Side-chain replacements in a minibinder against a beta-galactosidase subunit

The starting design is a 63-residue minibinder that rests a sheet and a helix against its target, the beta subunit of a Spirochaetia beta-galactosidase (possibly one domain of it).

Target sequence: MLLDLLDNLEWYRLLHPKMQTVIDILDRSLPYEDAVGQHRVDNLSYQILTYMTDEQGVMQSAAERQLHVMLEGEELFSLQDDGQPLVVARFTVSSFVLVAKGEVYRHQQVLNTSCAVKKVVFRLPESEL

Starting design: HPPKIKVLMREYSIFNGKKYLFVIWKPLRPDEKDEFEEFLRELLRIKEEEGYSIVLIRIQALN

This is the structural model for those sequences.
């Protein structure tokens, strides 16, 4: 799991060949205006999510490498192992979280007060080509 | 000379039979980009060759 400011995303380009495509899409503000649901731009798939945070949140496993970018709101984001939090982070606007394939995380969890969240999740699968 | 990037924590740990490398580090300056890329390549090497899961958090990204 990697967490940093969105302004620093360009420093992580070596992690994936499509990282530049993610940067270009964000620079065009497409996810900020996109409807909830699945999108595909420049051969890159991403999903727009909206939800309300609550005390429980939701635990998920990353089927593939994912880049989460917070567009609106805030949440607790935690890396889990065997049902225990290893790392708990504040995930706020203008930040990203890169989740490795197979990592288990909890998100949608209240940080301060329940709020509406809008995020984009880019899929960055292991590249063959 | 020591790298300009200050790593605040670098901890190798085993948890539930998995190897973890936890890294917390100081905010970047523009002149530190090349050193950050070298550091990131080192982390990828440790992941691939030594079998560590990498957890990298910038300390001031917690806001």
């Amino acid at each position: 799991m990697l967490l940093d400011l969105l302004d620093n995303l360009e420093w992580y380009r070596l992690l994936h060949p499509k990282m530049q495509t993610v940067i270009d899409i964000l620079d065009r503000s497409l996810p900020y205006e996109d409807a909830v649901g699945q999108h595909r731009v420049d051969n890159l798939s991403y999903q727009i999510l909206t939800y309300m945070t609550d005390e429980q949140g939701v635990m998920q496993s990353a089927a593939e490498r994912q880049l989460h970018v917070m567009l609106e709101g805030e949440e607790l984001f935690s890396l889990q192992d065997d049902g225990q939090p290893l790392v708990v982070a504040r995930f706020t606007v203008s930040s990203f979280v890169l989740v490795a394939k197979g990592e288990v995380y909890r998100h949608q969890q209240v940080l301060n007060t329940s709020c509406a969240v809008k995020k984009v999740v880019f899929r960055l699968p292991e590249s063959e080509l | 000379h020591p790298p300009k990037i200050k790593v605040l924590m670098r901890e190798y740990s085993i948890f539930n039979g998995k190897k973890y490398l936890f890294v917390i580090w100081k905010p970047l300056r523009p002149d530190e980009k090349d050193e950050f890329e070298e550091f990131l390549r080192e982390l990828l090497r440790i992941k691939e060759e030594e079998g560590y899961s990498i957890v990298l958090i910038r300390i001031q990204a917690l806001n």

The binder's third strand pairs with the target backbone at Met1 and Leu3. Its helix covers target Trp11, Tyr12, Leu14 and Leu15, while its first two strands meet the patch around target Asp81 and Leu86.

Every structure here is computed, and every effect comes from comparing predicted interfaces, with nothing measured. Each step makes one replacement in the template, the best binder so far, which changes only when a variant outranks it.

Replacing alanine 61 with valine leaves computed binding about the same. The loop alanine only grazes target Leu3 and Arg90, and valine finds no lasting partner.

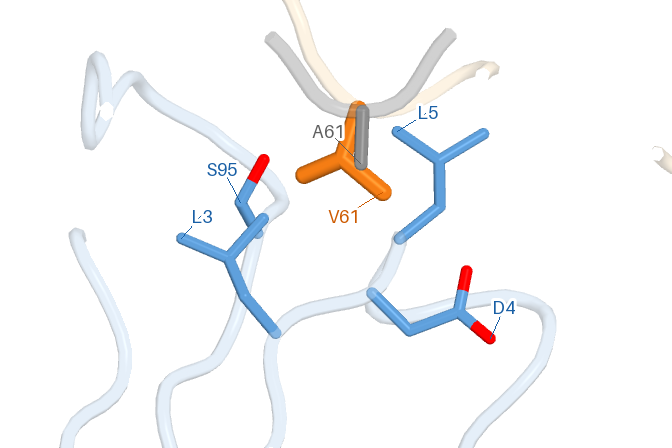
Alanine 61 (gray, the old side chain) to valine (orange, the new), with target Leu3, Asp4, Leu5 and Ser95 in blue. Dashes in these pictures mark polar contacts in a single prediction; the text follows the consensus of the predictions, so the two can differ.

Changing leucine 40 to serine is predicted to impair binding. From the helix, leucine lies against target Tyr12 and Leu14, whereas the serine variant cannot be placed reliably. A small polar group is probably a poor cover for this hydrophobic patch.

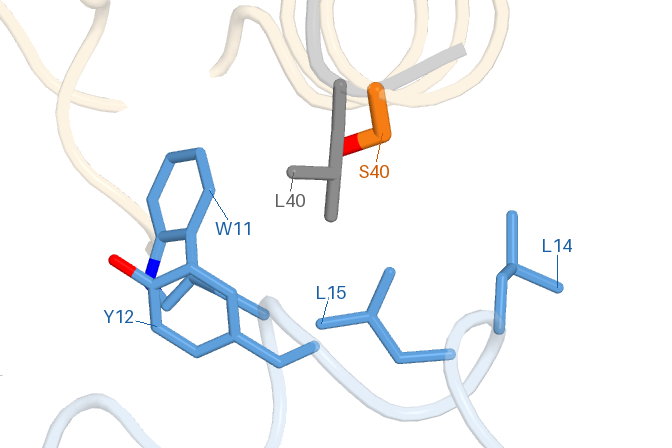
Leucine 40 to serine, with target Trp11, Tyr12, Leu14 and Leu15.

Valine 55 to leucine, in the third strand, is disfavored by the calculation. Valine only brushes target Met1, Leu79 and Val87, and the variant's position is uncertain, so contacts explain little. Valine's beta-branched shape may suit the strand better.

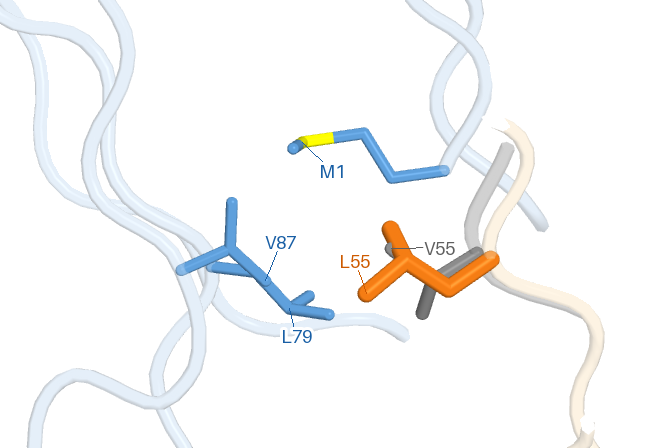
Valine 55 to leucine, with target Met1, Leu79 and Val87.

With leucine 40 to tyrosine, computed binding goes down. Leucine's fit against target Tyr12 and Leu14 gives way to an ill-defined complex. Since serine also loses ground, the site seems to prefer a medium-sized, nonpolar side chain.

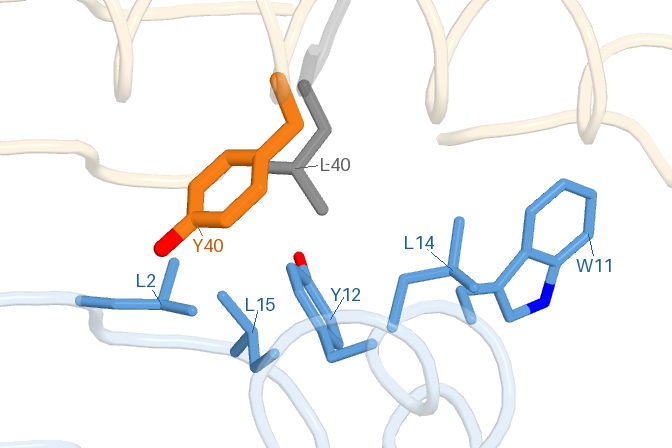
Leucine 40 to tyrosine, with target Leu2, Trp11, Tyr12, Leu14 and Leu15.

Phenylalanine 15 to isoleucine is predicted to improve binding, and this variant becomes the template. Both side chains reach target Leu86 from the first strand. Elsewhere, binder Trp25 takes over from Leu28 against target Trp11, binder Arg58 gains a hydrogen bond to target Asn8, and binder Ile57 leaves target Val87. Removing the ring may let the binder settle differently.

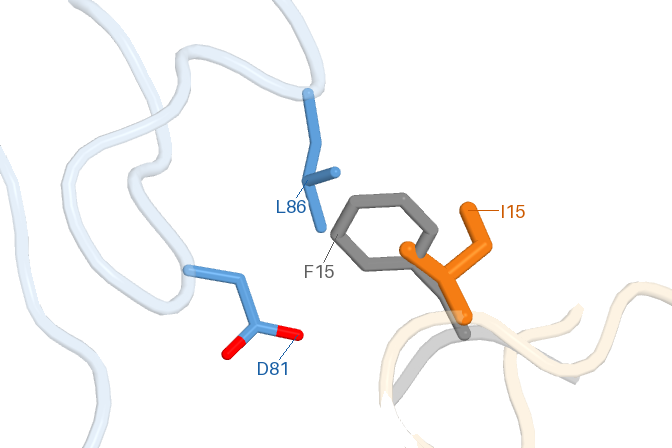
Phenylalanine 15 to isoleucine, with target Asp81 and Leu86.

Isoleucine 15 to lysine is predicted to be harmless, and the template keeps isoleucine. Lysine still leans on target Leu86, presumably through its hydrocarbon stem. New contacts from binder Asn16 to target Asp81 and binder Leu44 to target Leu129 bring no net benefit.

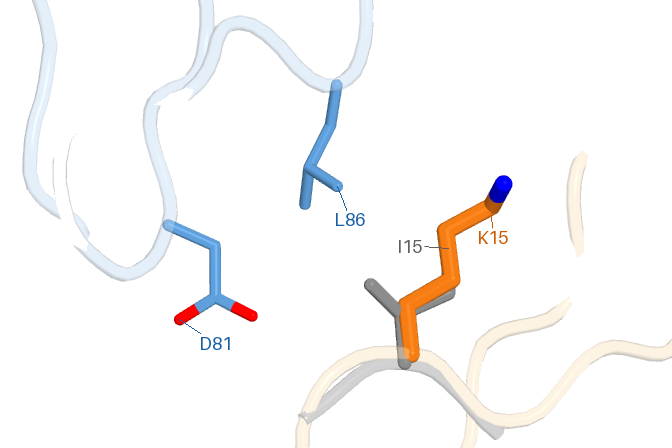
Isoleucine 15 to lysine, with target Asp81 and Leu86.

The calculation is indifferent to leucine 44 to valine. This helix position trades target Leu15 for Leu129, and binder Leu40 also loses target Leu15. Binder Leu28 displaces Trp25 at target Trp11, and binder Ile57 regains target Val87, so gains and losses may cancel.

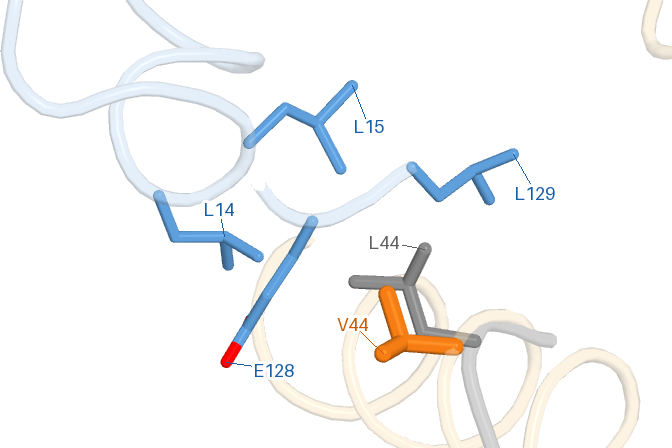
Leucine 44 to valine, with target Leu14, Leu15, Glu128 and Leu129.

Glutamate 32 to alanine sends computed binding sharply up and enters the template. Glutamate hardly reaches target Trp11, whereas alanine sits against it. A methyl group probably suits the indole ring better than a carboxylate that needs water, and alanine also favors the helix it occupies. Binder Asn16 gains a hydrogen bond to target Asp81 as well.

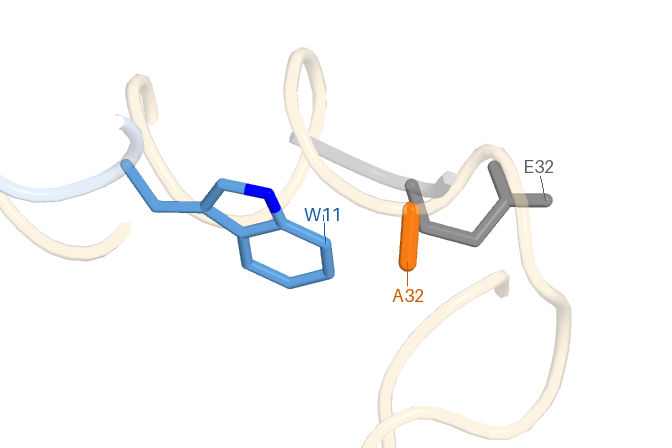
Glutamate 32 to alanine, with target Trp11.

Tyrosine 20 to lysine is predicted to destabilize the complex greatly. On the second strand, tyrosine both hydrogen-bonds to target Asp81 and rests on Leu86. Lysine keeps the Leu86 contact but swaps the hydrogen bond for a salt bridge to target Glu103. Binder Ile15 and Asn16 lose their target partners, and binder Arg58 loses its salt bridge to target Asp4, suggesting that tyrosine helps organize the wider interface.

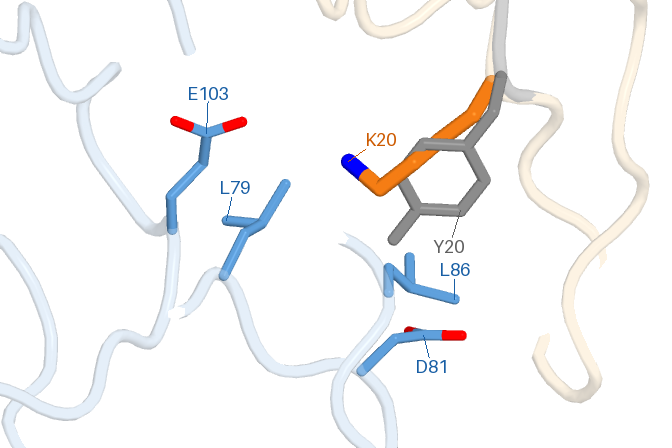
Tyrosine 20 to lysine, with target Leu79, Asp81, Leu86 and Glu103.

The calculation strongly disfavors leucine 56 to tyrosine. This third-strand position retains its backbone hydrogen bonds to target Met1 and Leu3 and its packing with Leu2, and even adds target Tyr12. The contacts do not explain the drop, though the larger ring may crowd the site.

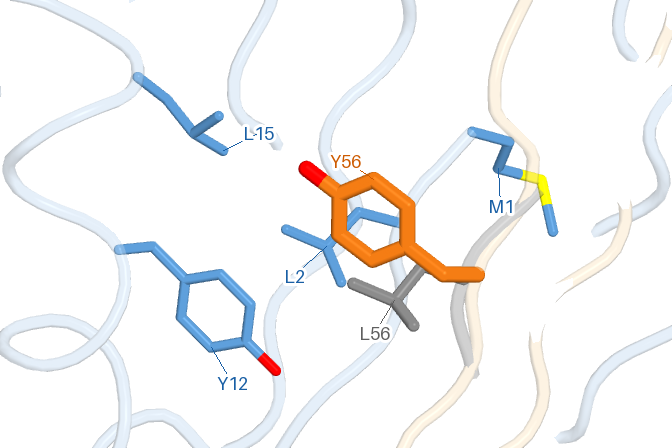
Leucine 56 to tyrosine, with target Met1, Leu2, Tyr12 and Leu15.

Asparagine 16 to arginine is predicted to be very harmful. The loop asparagine hydrogen-bonds to target Asp81, while the arginine variant has no dependable placement. A positive charge looks suited to this acidic neighborhood, but the loop may not accommodate arginine's bulk or backbone preferences.

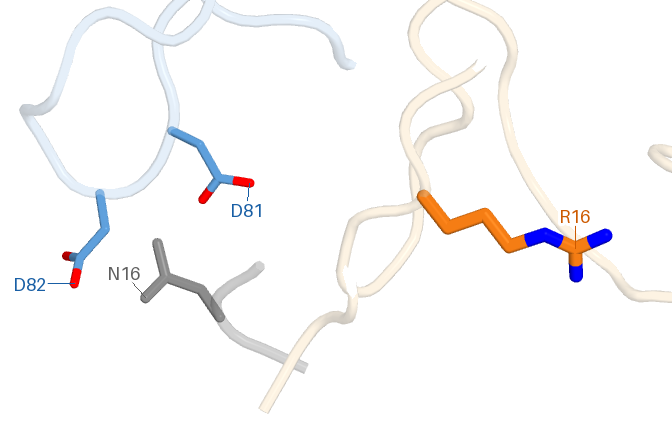
Asparagine 16 to arginine, overlaid on the template's pose, with target Asp81 and Asp82.

Computed binding holds steady with isoleucine 15 to valine, so isoleucine stays. Either residue meets target Leu86, and the extra carbon appears to matter little.

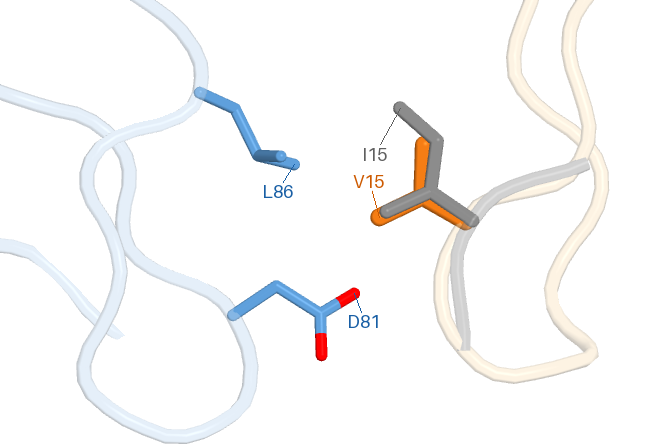
Isoleucine 15 to valine, with target Asp81 and Leu86.

Glutamine 60 to isoleucine is neither favored nor disfavored by the calculation. A glancing approach to target Leu5 becomes hydrophobic packing, but closer contact from this loop is not enough to change the template.

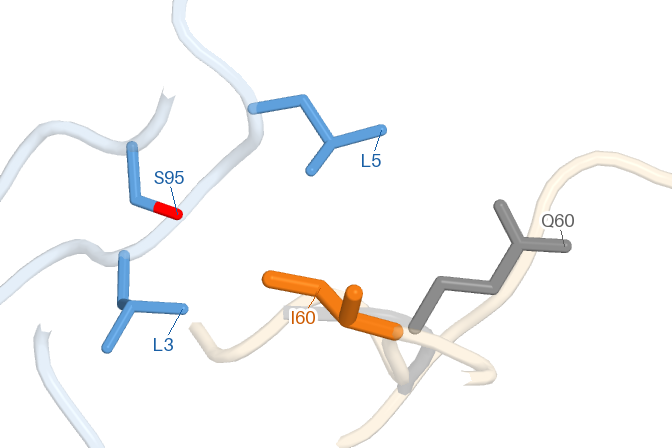
Glutamine 60 to isoleucine, with target Leu3, Leu5 and Ser95.

Arginine 58 to asparagine is predicted to stabilize the complex greatly and is carried forward. On the third strand, arginine forms a salt bridge with target Asp4 and a hydrogen bond with target Asn8. Asparagine gives up both and hydrogen-bonds to Asp4, still lying against it and preserving the backbone pairing with target Leu3. Binder Lys47 now forms a salt bridge with target Glu126, and binder Ala61 meets target Leu5. The shorter side chain may let the strand and the following loop sit more snugly.

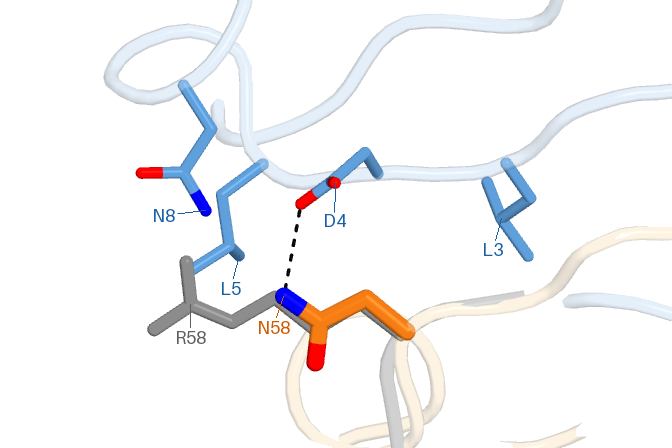
Arginine 58 to asparagine, with target Leu3, Asp4, Leu5 and Asn8.

Leucine 62 to tryptophan makes little difference to computed binding. The loop leucine skims target Leu3, Ala89 and Arg90. Tryptophan presses on the first two and hydrogen-bonds to the backbone of target Val88, so this step shows that added contacts need not mean a better design.

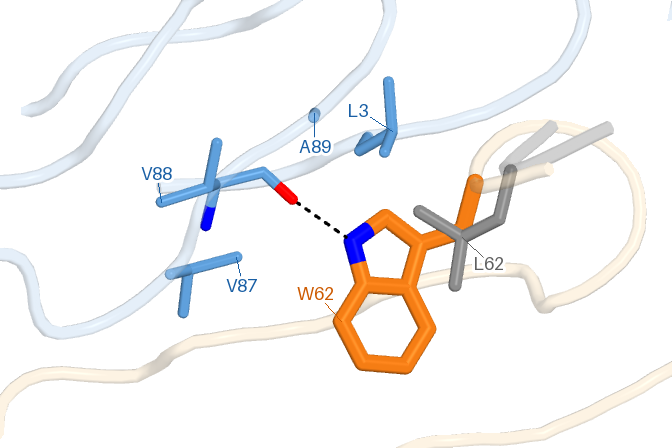
Leucine 62 to tryptophan, with target Leu3, Val87, Val88 and Ala89.

Asparagine 16 to glycine is predicted to be harmless, and asparagine remains. The hydrogen bond to target Asp81 disappears, as does the salt bridge from binder Lys47 to target Glu126, so neither seems essential. Glycine and asparagine both adopt turn conformations readily, which may be what separates them from arginine here.

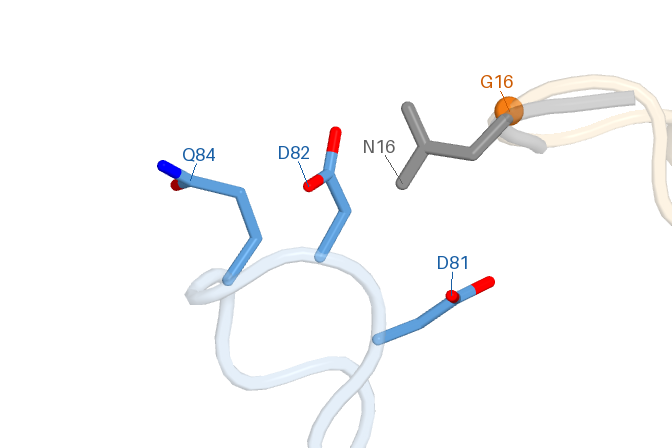
Asparagine 16 to glycine, with target Asp81, Asp82 and Gln84.

With glutamate 37 to arginine, computed binding is essentially unchanged. From the helix, glutamate makes only faint contact with target Glu10, Trp11 and Leu14. Arginine hydrogen-bonds to the Glu10 backbone but brings its charge near target Arg13, while binder Lys33 is no longer close to that residue. One repulsion may simply replace another.

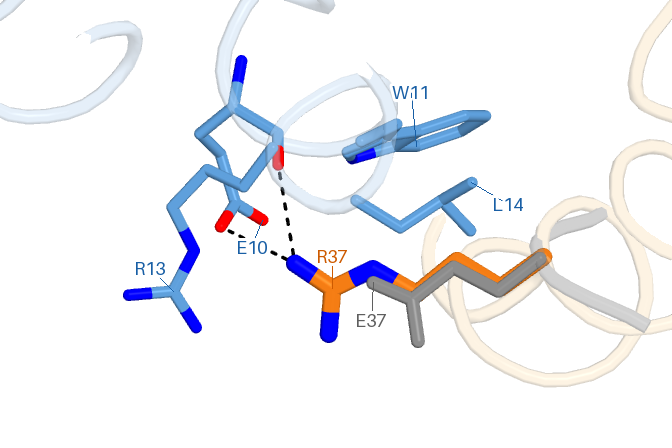
Glutamate 37 to arginine, with target Glu10, Trp11, Arg13 and Leu14.

The best design of the series combines phenylalanine 15 to isoleucine, glutamate 32 to alanine and arginine 58 to asparagine. Its predicted binding is far better than that of the start, and its interface is modelled with confidence.

Final design: HPPKIKVLMREYSIINGKKYLFVIWKPLRPDAKDEFEEFLRELLRIKEEEGYSIVLINIQALN

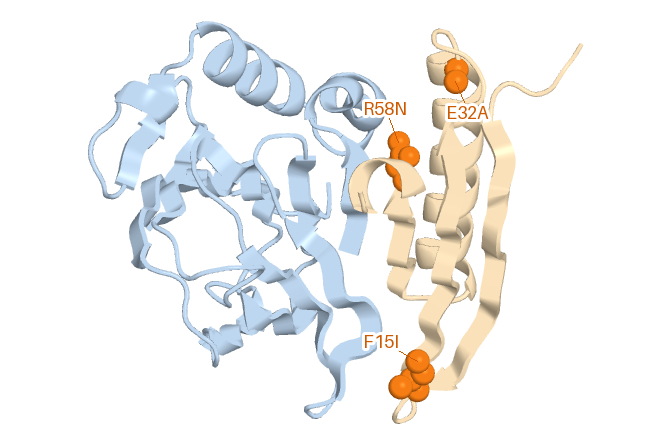
The final complex, with the target pale blue, the binder pale orange, and the replaced side chains Ile15, Ala32 and Asn58 as orange spheres.

For this target, the predictions favor a binder that engages three areas. The first is the target's opening strand, paired through the backbone of binder residues 54, 56 and 58. Here valine is preferred to leucine at 55, leucine to tyrosine at 56, and a short, polar asparagine to arginine at 58, opposite target Asp4.

The second is the hydrophobic patch of target Trp11, Tyr12, Leu14 and Leu15, covered by the binder helix around Phe36. The predictions favor a small, nonpolar alanine at 32 and a medium-sized leucine at 40, and argue against glutamate at the former and serine or tyrosine at the latter.

The third is target Asp81 and Leu86, where the favored binder residues are Tyr20, with its ring and hydroxyl, a nonaromatic side chain at 15, and asparagine or glycine at 16. Lysine at 20 and arginine at 16 are best avoided, despite the acidic residues nearby. Binder positions 37, 44 and 60 to 62 tolerate the replacements tried without gain. Overall, predicted binding appears to depend more on side chains that fit these three areas than on extra bulk or extra charge pairs.